# Stepwise edits to a minibinder against a VbhA domain protein

The target was the antitoxin VbhA domain-containing protein from Corynebacterium.

Target sequence: MTIDFSSIKGLEQWVSVFPEQFEPLSQPQRRLLANALANGAHEGWEPTEAEVQLLADQVAGSRPQLTMDELMVLY

Starting binder, 85 residues: KKKDYFQLLFHAGDMSFLLSIRKRGGRNYYILSRVTENGVERIARVDDDDDDDDDEVISKLSSALSKFGASMPDNVKEFIKKIFQ

Computed backbone of the complex, before any changes:
């Protein structure tokens, strides 16, 4: 099964695709993450679990602002 | 395998911003958006001309953030400078 990320609608569907990344987030944080993912998907972005985890961490503020070296390891 | 689309989120006060960067045809396209629980609002778009440098891109994006009373974090500025080298 191939996931068409641009067809995913709303928070509940995003959670079903990336449950581990959404699980620790509060409801407002989950809405932020879902909106950010939808934005990327509409641009043709096909996020990996690692990219979603990074974005979730940024939403939660669980990482201090990432250093350049940390960002470059992810990309 | 090199990525051609990047997205990162940062907070400034109680606001959250999303920086999207696409590499296409040897050019970089930058979209800065404000993200809320209600959706994503694009606040700036910068198309990288051959003569634009990273400082000019950072300046244009920072100007858009300043309209919201926000400033770009230093690590985001460094990311812009390094992402396509």
């Amino acid at each position: 099964m191939t996931i068409d990320f641009s067809s995913i609608k709303g928070l509940e569907q995003w959670v079903s695709v990336f449950p581990e990344q959404f699980e620790p987030l509060s409801q407002p944080q989950r809405r932020l993450l879902a909106n950010a993912l939808a934005n990327g998907a509409h641009e043709g972005w096909e996020p990996t679990e690692a990219e979603v985890q990074l974005l979730a961490d940024q939403v939660a503020g669980s990482r201090p602002q990432l250093t350049m070296d940390e960002l470059m390891v992810l990309y | 395998k090199k990525k051609d689309y990047f997205q990162l989120l940062f907070h400034a006060g109680d606001m959250s911003f999303l920086l999207s960067i696409r590499k296409r045809g040897g050019r970089n396209y930058y979209i800065l958006s404000r993200v809320t629980e209600n959706g994503v609002e694009r606040i700036a778009r910068v198309d990288d001309d051959d003569d634009d440098d990273d400082d000019e891109v950072i300046s244009k994006l920072s100007s858009a953030l300043s309209k919201f009373g926000a400033s770009m974090p230093d690590n985001v500025k460094e990311f812009i400078k390094k992402i396509f080298q």

None of these binders was made or tested, so every structure and binding effect described here is a prediction.

Step 1. K1S replaced the lysine at the binder's N-terminus, a loop residue that had no lasting contact with the target. The K1S variant outperformed the starting design in predicted binding and became the running best. The serine did not engage the target either, so the contacts offered no explanation for the gain.

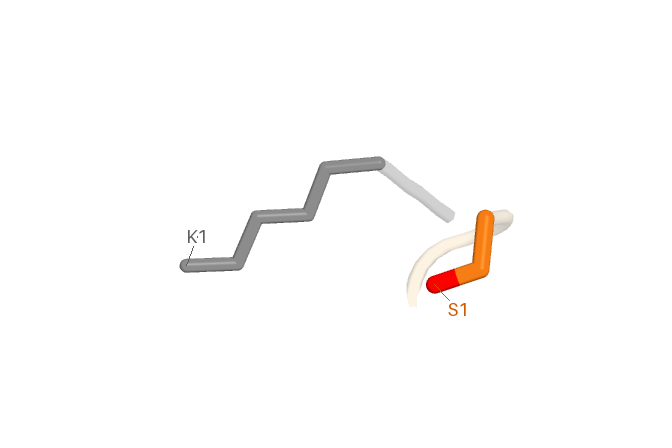
K1S, with the old binder laid onto the new pose, the old side chain in gray and the new in orange; target residues, blue in close-ups, are too distant to appear here. The close-ups each come from a single predicted structure, whose polar contacts are dashed; the description keeps to bonds found in a majority of the models.

Step 2. D52V put a hydrophobic valine into the binder's aspartate-rich loop, where D52 had not engaged the target. Here the edit kept predicted binding steady, and it was not carried forward. The valine found no partner. Elsewhere, binder N75 gained a hydrogen bond to the backbone of target P64, while binder E78 lost touch with target M68.

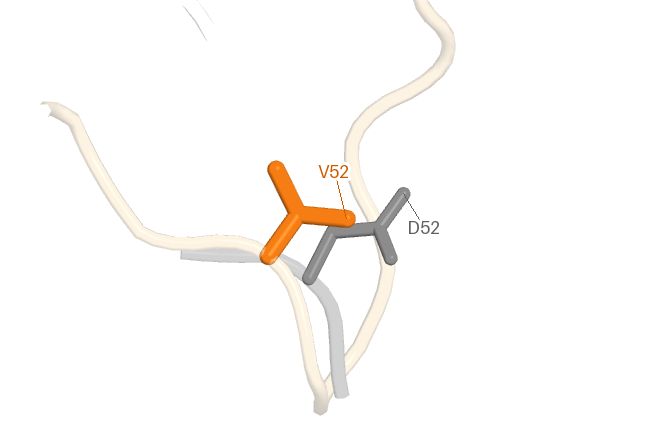
D52V, with no target residue near enough to be drawn.

Step 3. V40F enlarged a valine on binder strand 4 that rested against target N35 and N39. The verdict was greatly reduced predicted binding, and the valine stayed. The phenylalanine lay against target A38 and N39, and the losses reached strand 1: binder Y5 left target G40, and binder Q7 and H11 lost their respective hydrogen bonds to target N39 and the V59 backbone. The ring was probably too bulky to let the sheet sit as before.

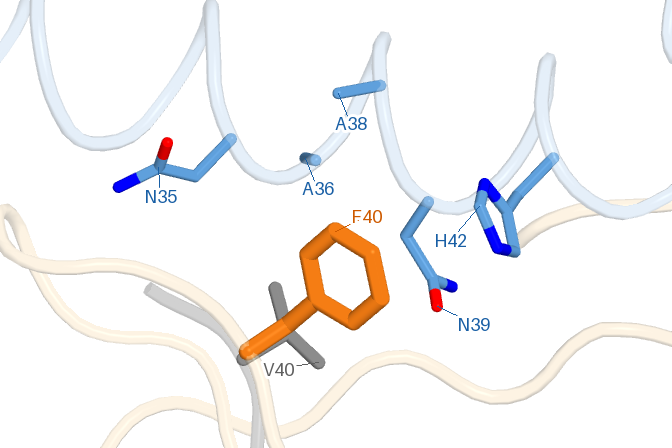
V40F beside target N35, A36, A38, N39 and H42.

Step 4. R22Y replaced an arginine on binder strand 2 that hydrogen-bonded to the backbone of target E43. With this edit, the binder was predicted to hold the target about as tightly as the running best, which remained in place. The tyrosine leaned on target E43 without making that hydrogen bond, suggesting that the bond was worth little or that the ring's contact made up for it.

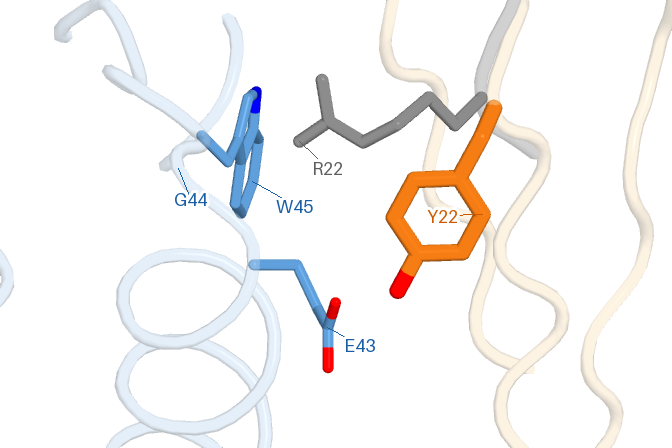
R22Y with target E43, G44 and W45.

Step 5. V35L lengthened a side chain on binder strand 3 that touched target L32. The model suggested that V35L enhanced recognition of the target, and it joined K1S in the running best. The leucine kept target L32 and also reached N35 and A36, about a turn along the helix. Binder L8 picked up target L71, and binder R22 formed a salt bridge with target E43. Binder L9 traded target V59 for L55, and binder H11 also let go of V59. Fuller coverage of the helix by a flexible aliphatic group was the likeliest reason, though these other adjustments may have contributed.

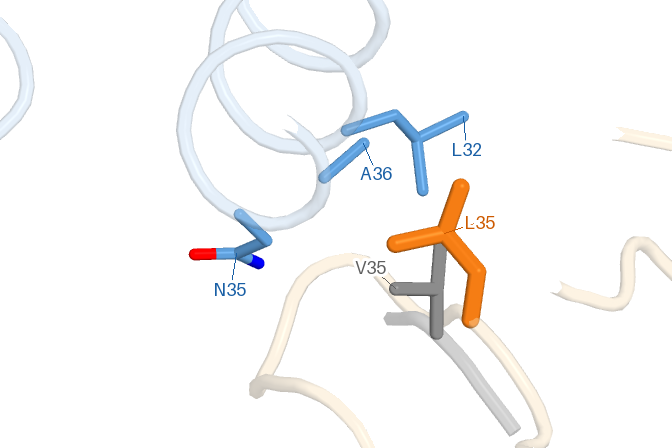
V35L against target L32, N35 and A36.

Step 6. L8V shortened the leucine on binder strand 1 that now touched target L71. The binder bearing L8V performed like the running best in the prediction, so the edit was set aside. Valine still reached target L71, and binder E78 made contact with target M68. The smaller hydrophobic residue, of a kind well suited to strands, was apparently enough.

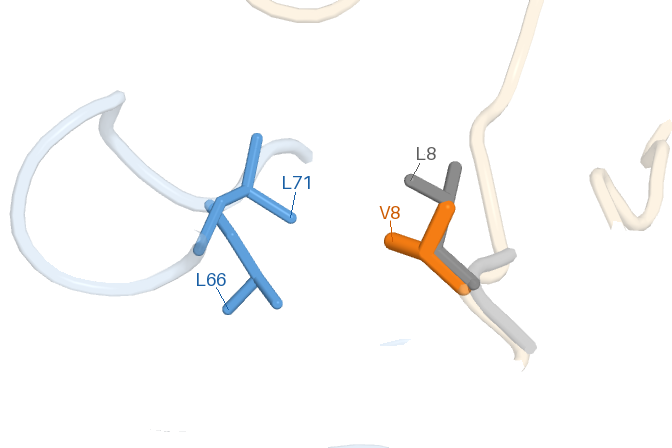
L8V near target L66 and L71.

Step 7. L18Y put an aromatic ring on binder strand 2, where leucine sat against target A36 and N39. This variant's predicted binding fell far short of the running best, and the edit was dropped. Tyrosine touched the same residues, but binder Q7 lost its hydrogen bonds to target N39 and to the backbone of A36 and G40. Since binder L18 and Q7 shared this stretch of helix, the larger ring probably crowded the glutamine away from its partners.

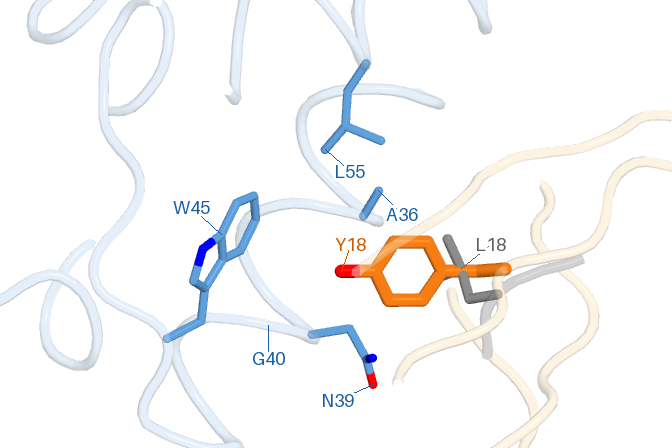
L18Y among target A36, N39, G40, W45 and L55.

Step 8. E37I removed the charge from a binder loop residue that lay against target P28, R31 and L32, formed a salt bridge with R31, and hydrogen-bonded through its own backbone to target N35. Here E37I left computed binding about level and was not adopted. Isoleucine preserved everything except the salt bridge, which suggested that the charge pair was dispensable, as salt bridges open to water often are.

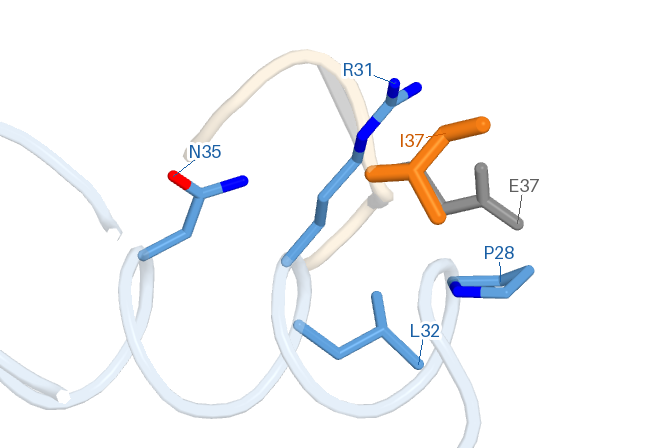
E37I with target P28, R31, L32 and N35.

Step 9. L18W placed tryptophan at the strand 2 position where the binder's leucine met target A36 and N39. The computed verdict was a large reduction in binding, and leucine was retained. The indole kept target A36 and reached W45 and L55 instead of N39. Binder Q7 gained a backbone hydrogen bond to target Y75 but lost its bond to the A36 backbone, while binder Y5 and F6 parted from target G40 and L74, respectively. The extra reach seemed to come at the expense of strand 1's fit.

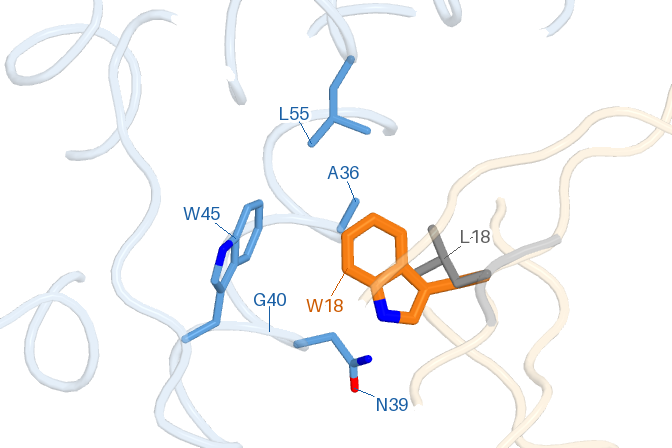
L18W among target A36, N39, G40, W45 and L55.

Step 10. H11F replaced a histidine on binder strand 1 that hydrogen-bonded to the backbone of target Q58 and touched P64. This binder was expected to bind much like the running best, and the histidine stayed. Phenylalanine lay against target Q58 and P64, and its backbone hydrogen-bonded to target Q65. These contacts plausibly offset the bond that a phenyl ring cannot make.

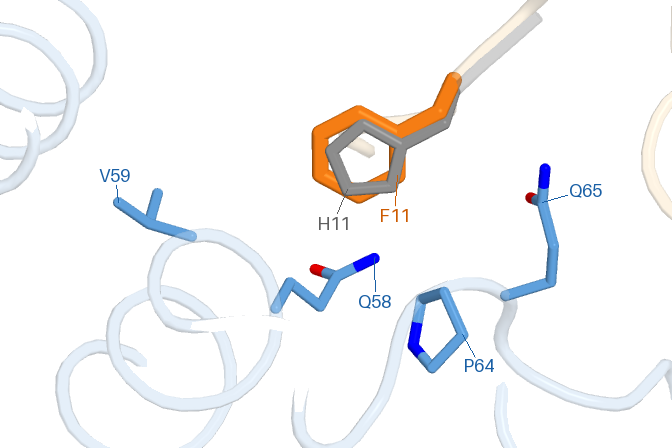
H11F beside target Q58, V59, P64 and Q65.

Step 11. I83Q introduced a polar amide on binder helix 2, where isoleucine rested against target Y75. The model suggested that I83Q hindered recognition of the target, so it was discarded. Glutamine made no persistent contact with the target. The likely cost was the loss of nonpolar surface against the tyrosine ring, with no hydrogen bond gained in return.

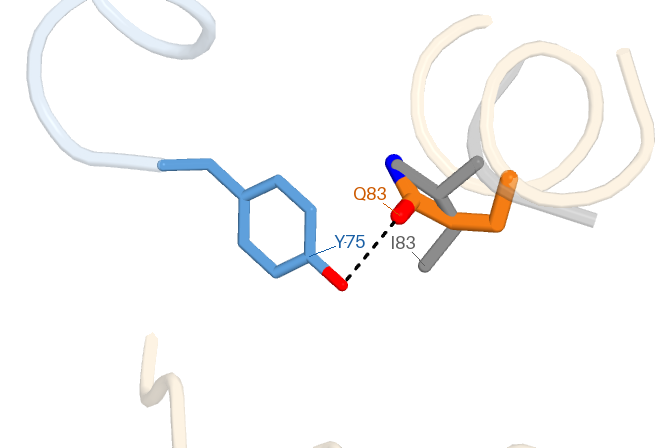
I83Q next to target Y75.

Step 12. L18R swapped the binder leucine facing target A36 and N39 for a long, positively charged side chain. The binder bearing L18R was predicted to underperform the running best by a wide margin and went no further. Arginine kept the leucine's contacts and added a hydrogen bond to target N39 and a salt bridge to target E43, to which binder Y5 also hydrogen-bonded. However, binder Q7 lost its bonds to target N39 and the G40 backbone, and binder L8 left target L71. As with tyrosine and tryptophan, a larger residue appeared to unsettle Q7, and the new polar contacts did not compensate.

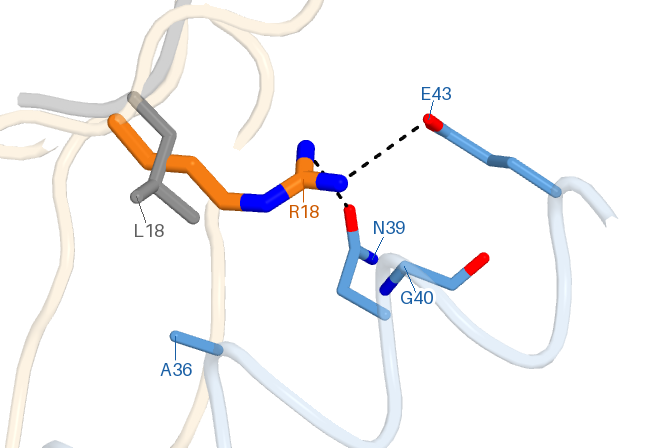
L18R with target A36, N39, G40 and E43.

Step 13. A12S added a hydroxyl to an alanine on binder strand 1 that had no regular partner on the target. The A12S variant's modelled binding paralleled that of the running best, and the edit was left out. Serine likewise stayed clear of the target. Binder F6 gained a contact with target L71, with no evident benefit.

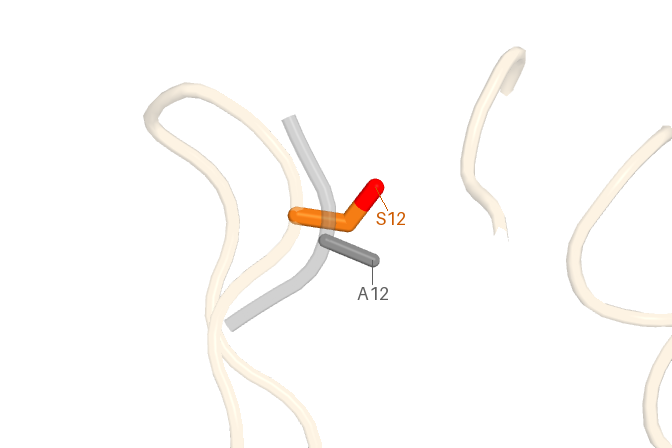
A12S, with no target residue within drawing distance.

Step 14. F79V shrank a phenylalanine on binder helix 2 that nestled among target M68, L71, M72 and Y75. Here the edit lowered predicted binding, and phenylalanine was kept. Valine reached only target L71, and binder F6, L8 and K82 lost their respective contacts with target L74, L71 and M72. Although hydrophobic, valine was probably too small to span this patch and support the packing around it.

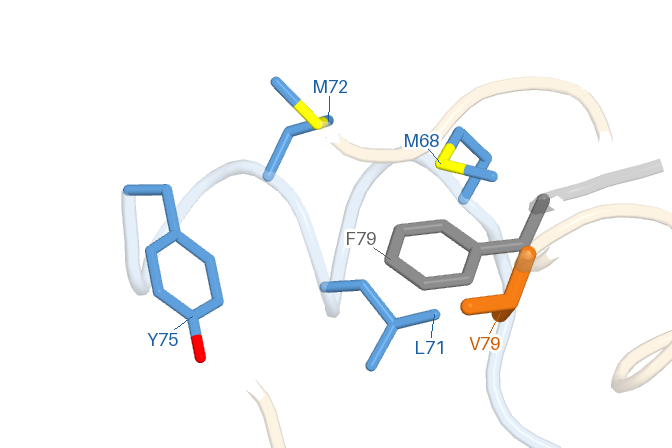
F79V with target M68, L71, M72 and Y75.

Step 15. E37T put a small, neutral polar residue in place of the binder glutamate that paired with target R31 and also contacted P28, L32 and N35. The verdict was essentially unchanged predicted binding, so the running best stood. Like isoleucine, threonine gave up the salt bridge but kept the packing and the backbone hydrogen bond to target N35. The placement of this loop seemed to matter more than its side-chain chemistry.

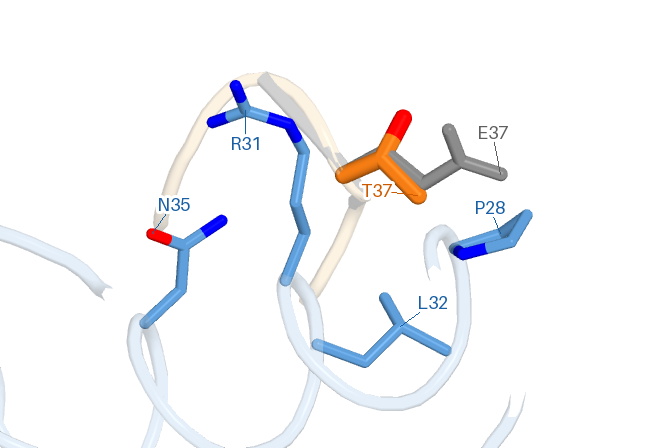
E37T with target P28, R31, L32 and N35.

Step 16. R22L replaced the binder arginine that by now lay against target E43, hydrogen-bonded to its backbone and formed a salt bridge with it. With R22L, the binder was computed to bind about as tightly as the running best, and the edit was not taken up. Leucine retained only the packing against target E43. Together with R22Y, tried on an earlier design, this suggested that the arginine's polar bonds brought little net benefit.

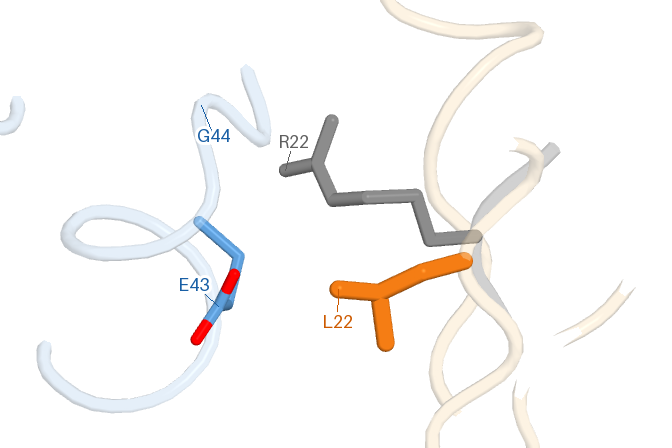
R22L beside target E43 and G44.

Step 17. F79E put a negative charge where the binder's phenylalanine met target M68, L71, M72 and Y75. The model suggested that F79E weakened recognition of the target, and it was rejected. Glutamate held no stable contact, and the binder shifted on the target. Binder F6 and L8 lost target L74 and L71, and binder N75 lost its hydrogen bond to the target L66 backbone, while binder L9 and H11 regained target V59. A carboxylate is costly to bury among nonpolar residues, and, as with valine, the ring's broad contact was probably missed.

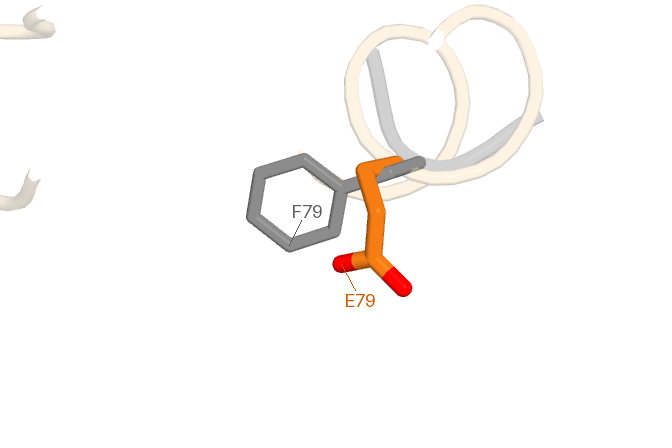
F79E, with the old binder laid onto the new pose and no target residue close enough to be drawn.

The best design overall carried K1S and V35L. It was predicted to bind better than the starting design, and its interface was modelled with confidence.

Final binder: SKKDYFQLLFHAGDMSFLLSIRKRGGRNYYILSRLTENGVERIARVDDDDDDDDDEVISKLSSALSKFGASMPDNVKEFIKKIFQ

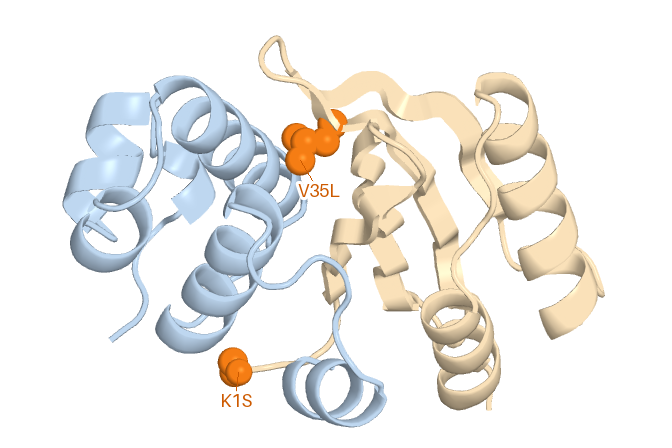
The final complex, with the target in pale blue, the binder in pale orange and the side chains changed by K1S and V35L as orange spheres.

Taken together, the predictions favored medium-sized aliphatic side chains against the target helix from L32 to G40. Leucine did better than valine at binder position 35, while binder L18 and V40 were best left alone. Every larger replacement tried at those two positions was strongly disfavored and cost binder Q7 some of its hydrogen bonding to that helix, so leaving room for this glutamine appeared more valuable than adding contacts.

At the target's nonpolar patch of M68, L71, M72 and Y75, the predictions favored a large hydrophobic residue such as phenylalanine at binder position 79, supported by isoleucine at 83. The edits to avoid there were a small or acidic residue at 79 and a polar one at 83.

Binder positions 8, 11, 22 and 37 were more forgiving, accepting replacements that preserved their packing, and the salt bridges from binder R22 and E37 seemed optional. Serine was favored over lysine at binder position 1 for no visible reason. Above all, the predictions favored a binder that covered the target's hydrophobic surfaces without crowding the hydrogen bonds made by strand 1.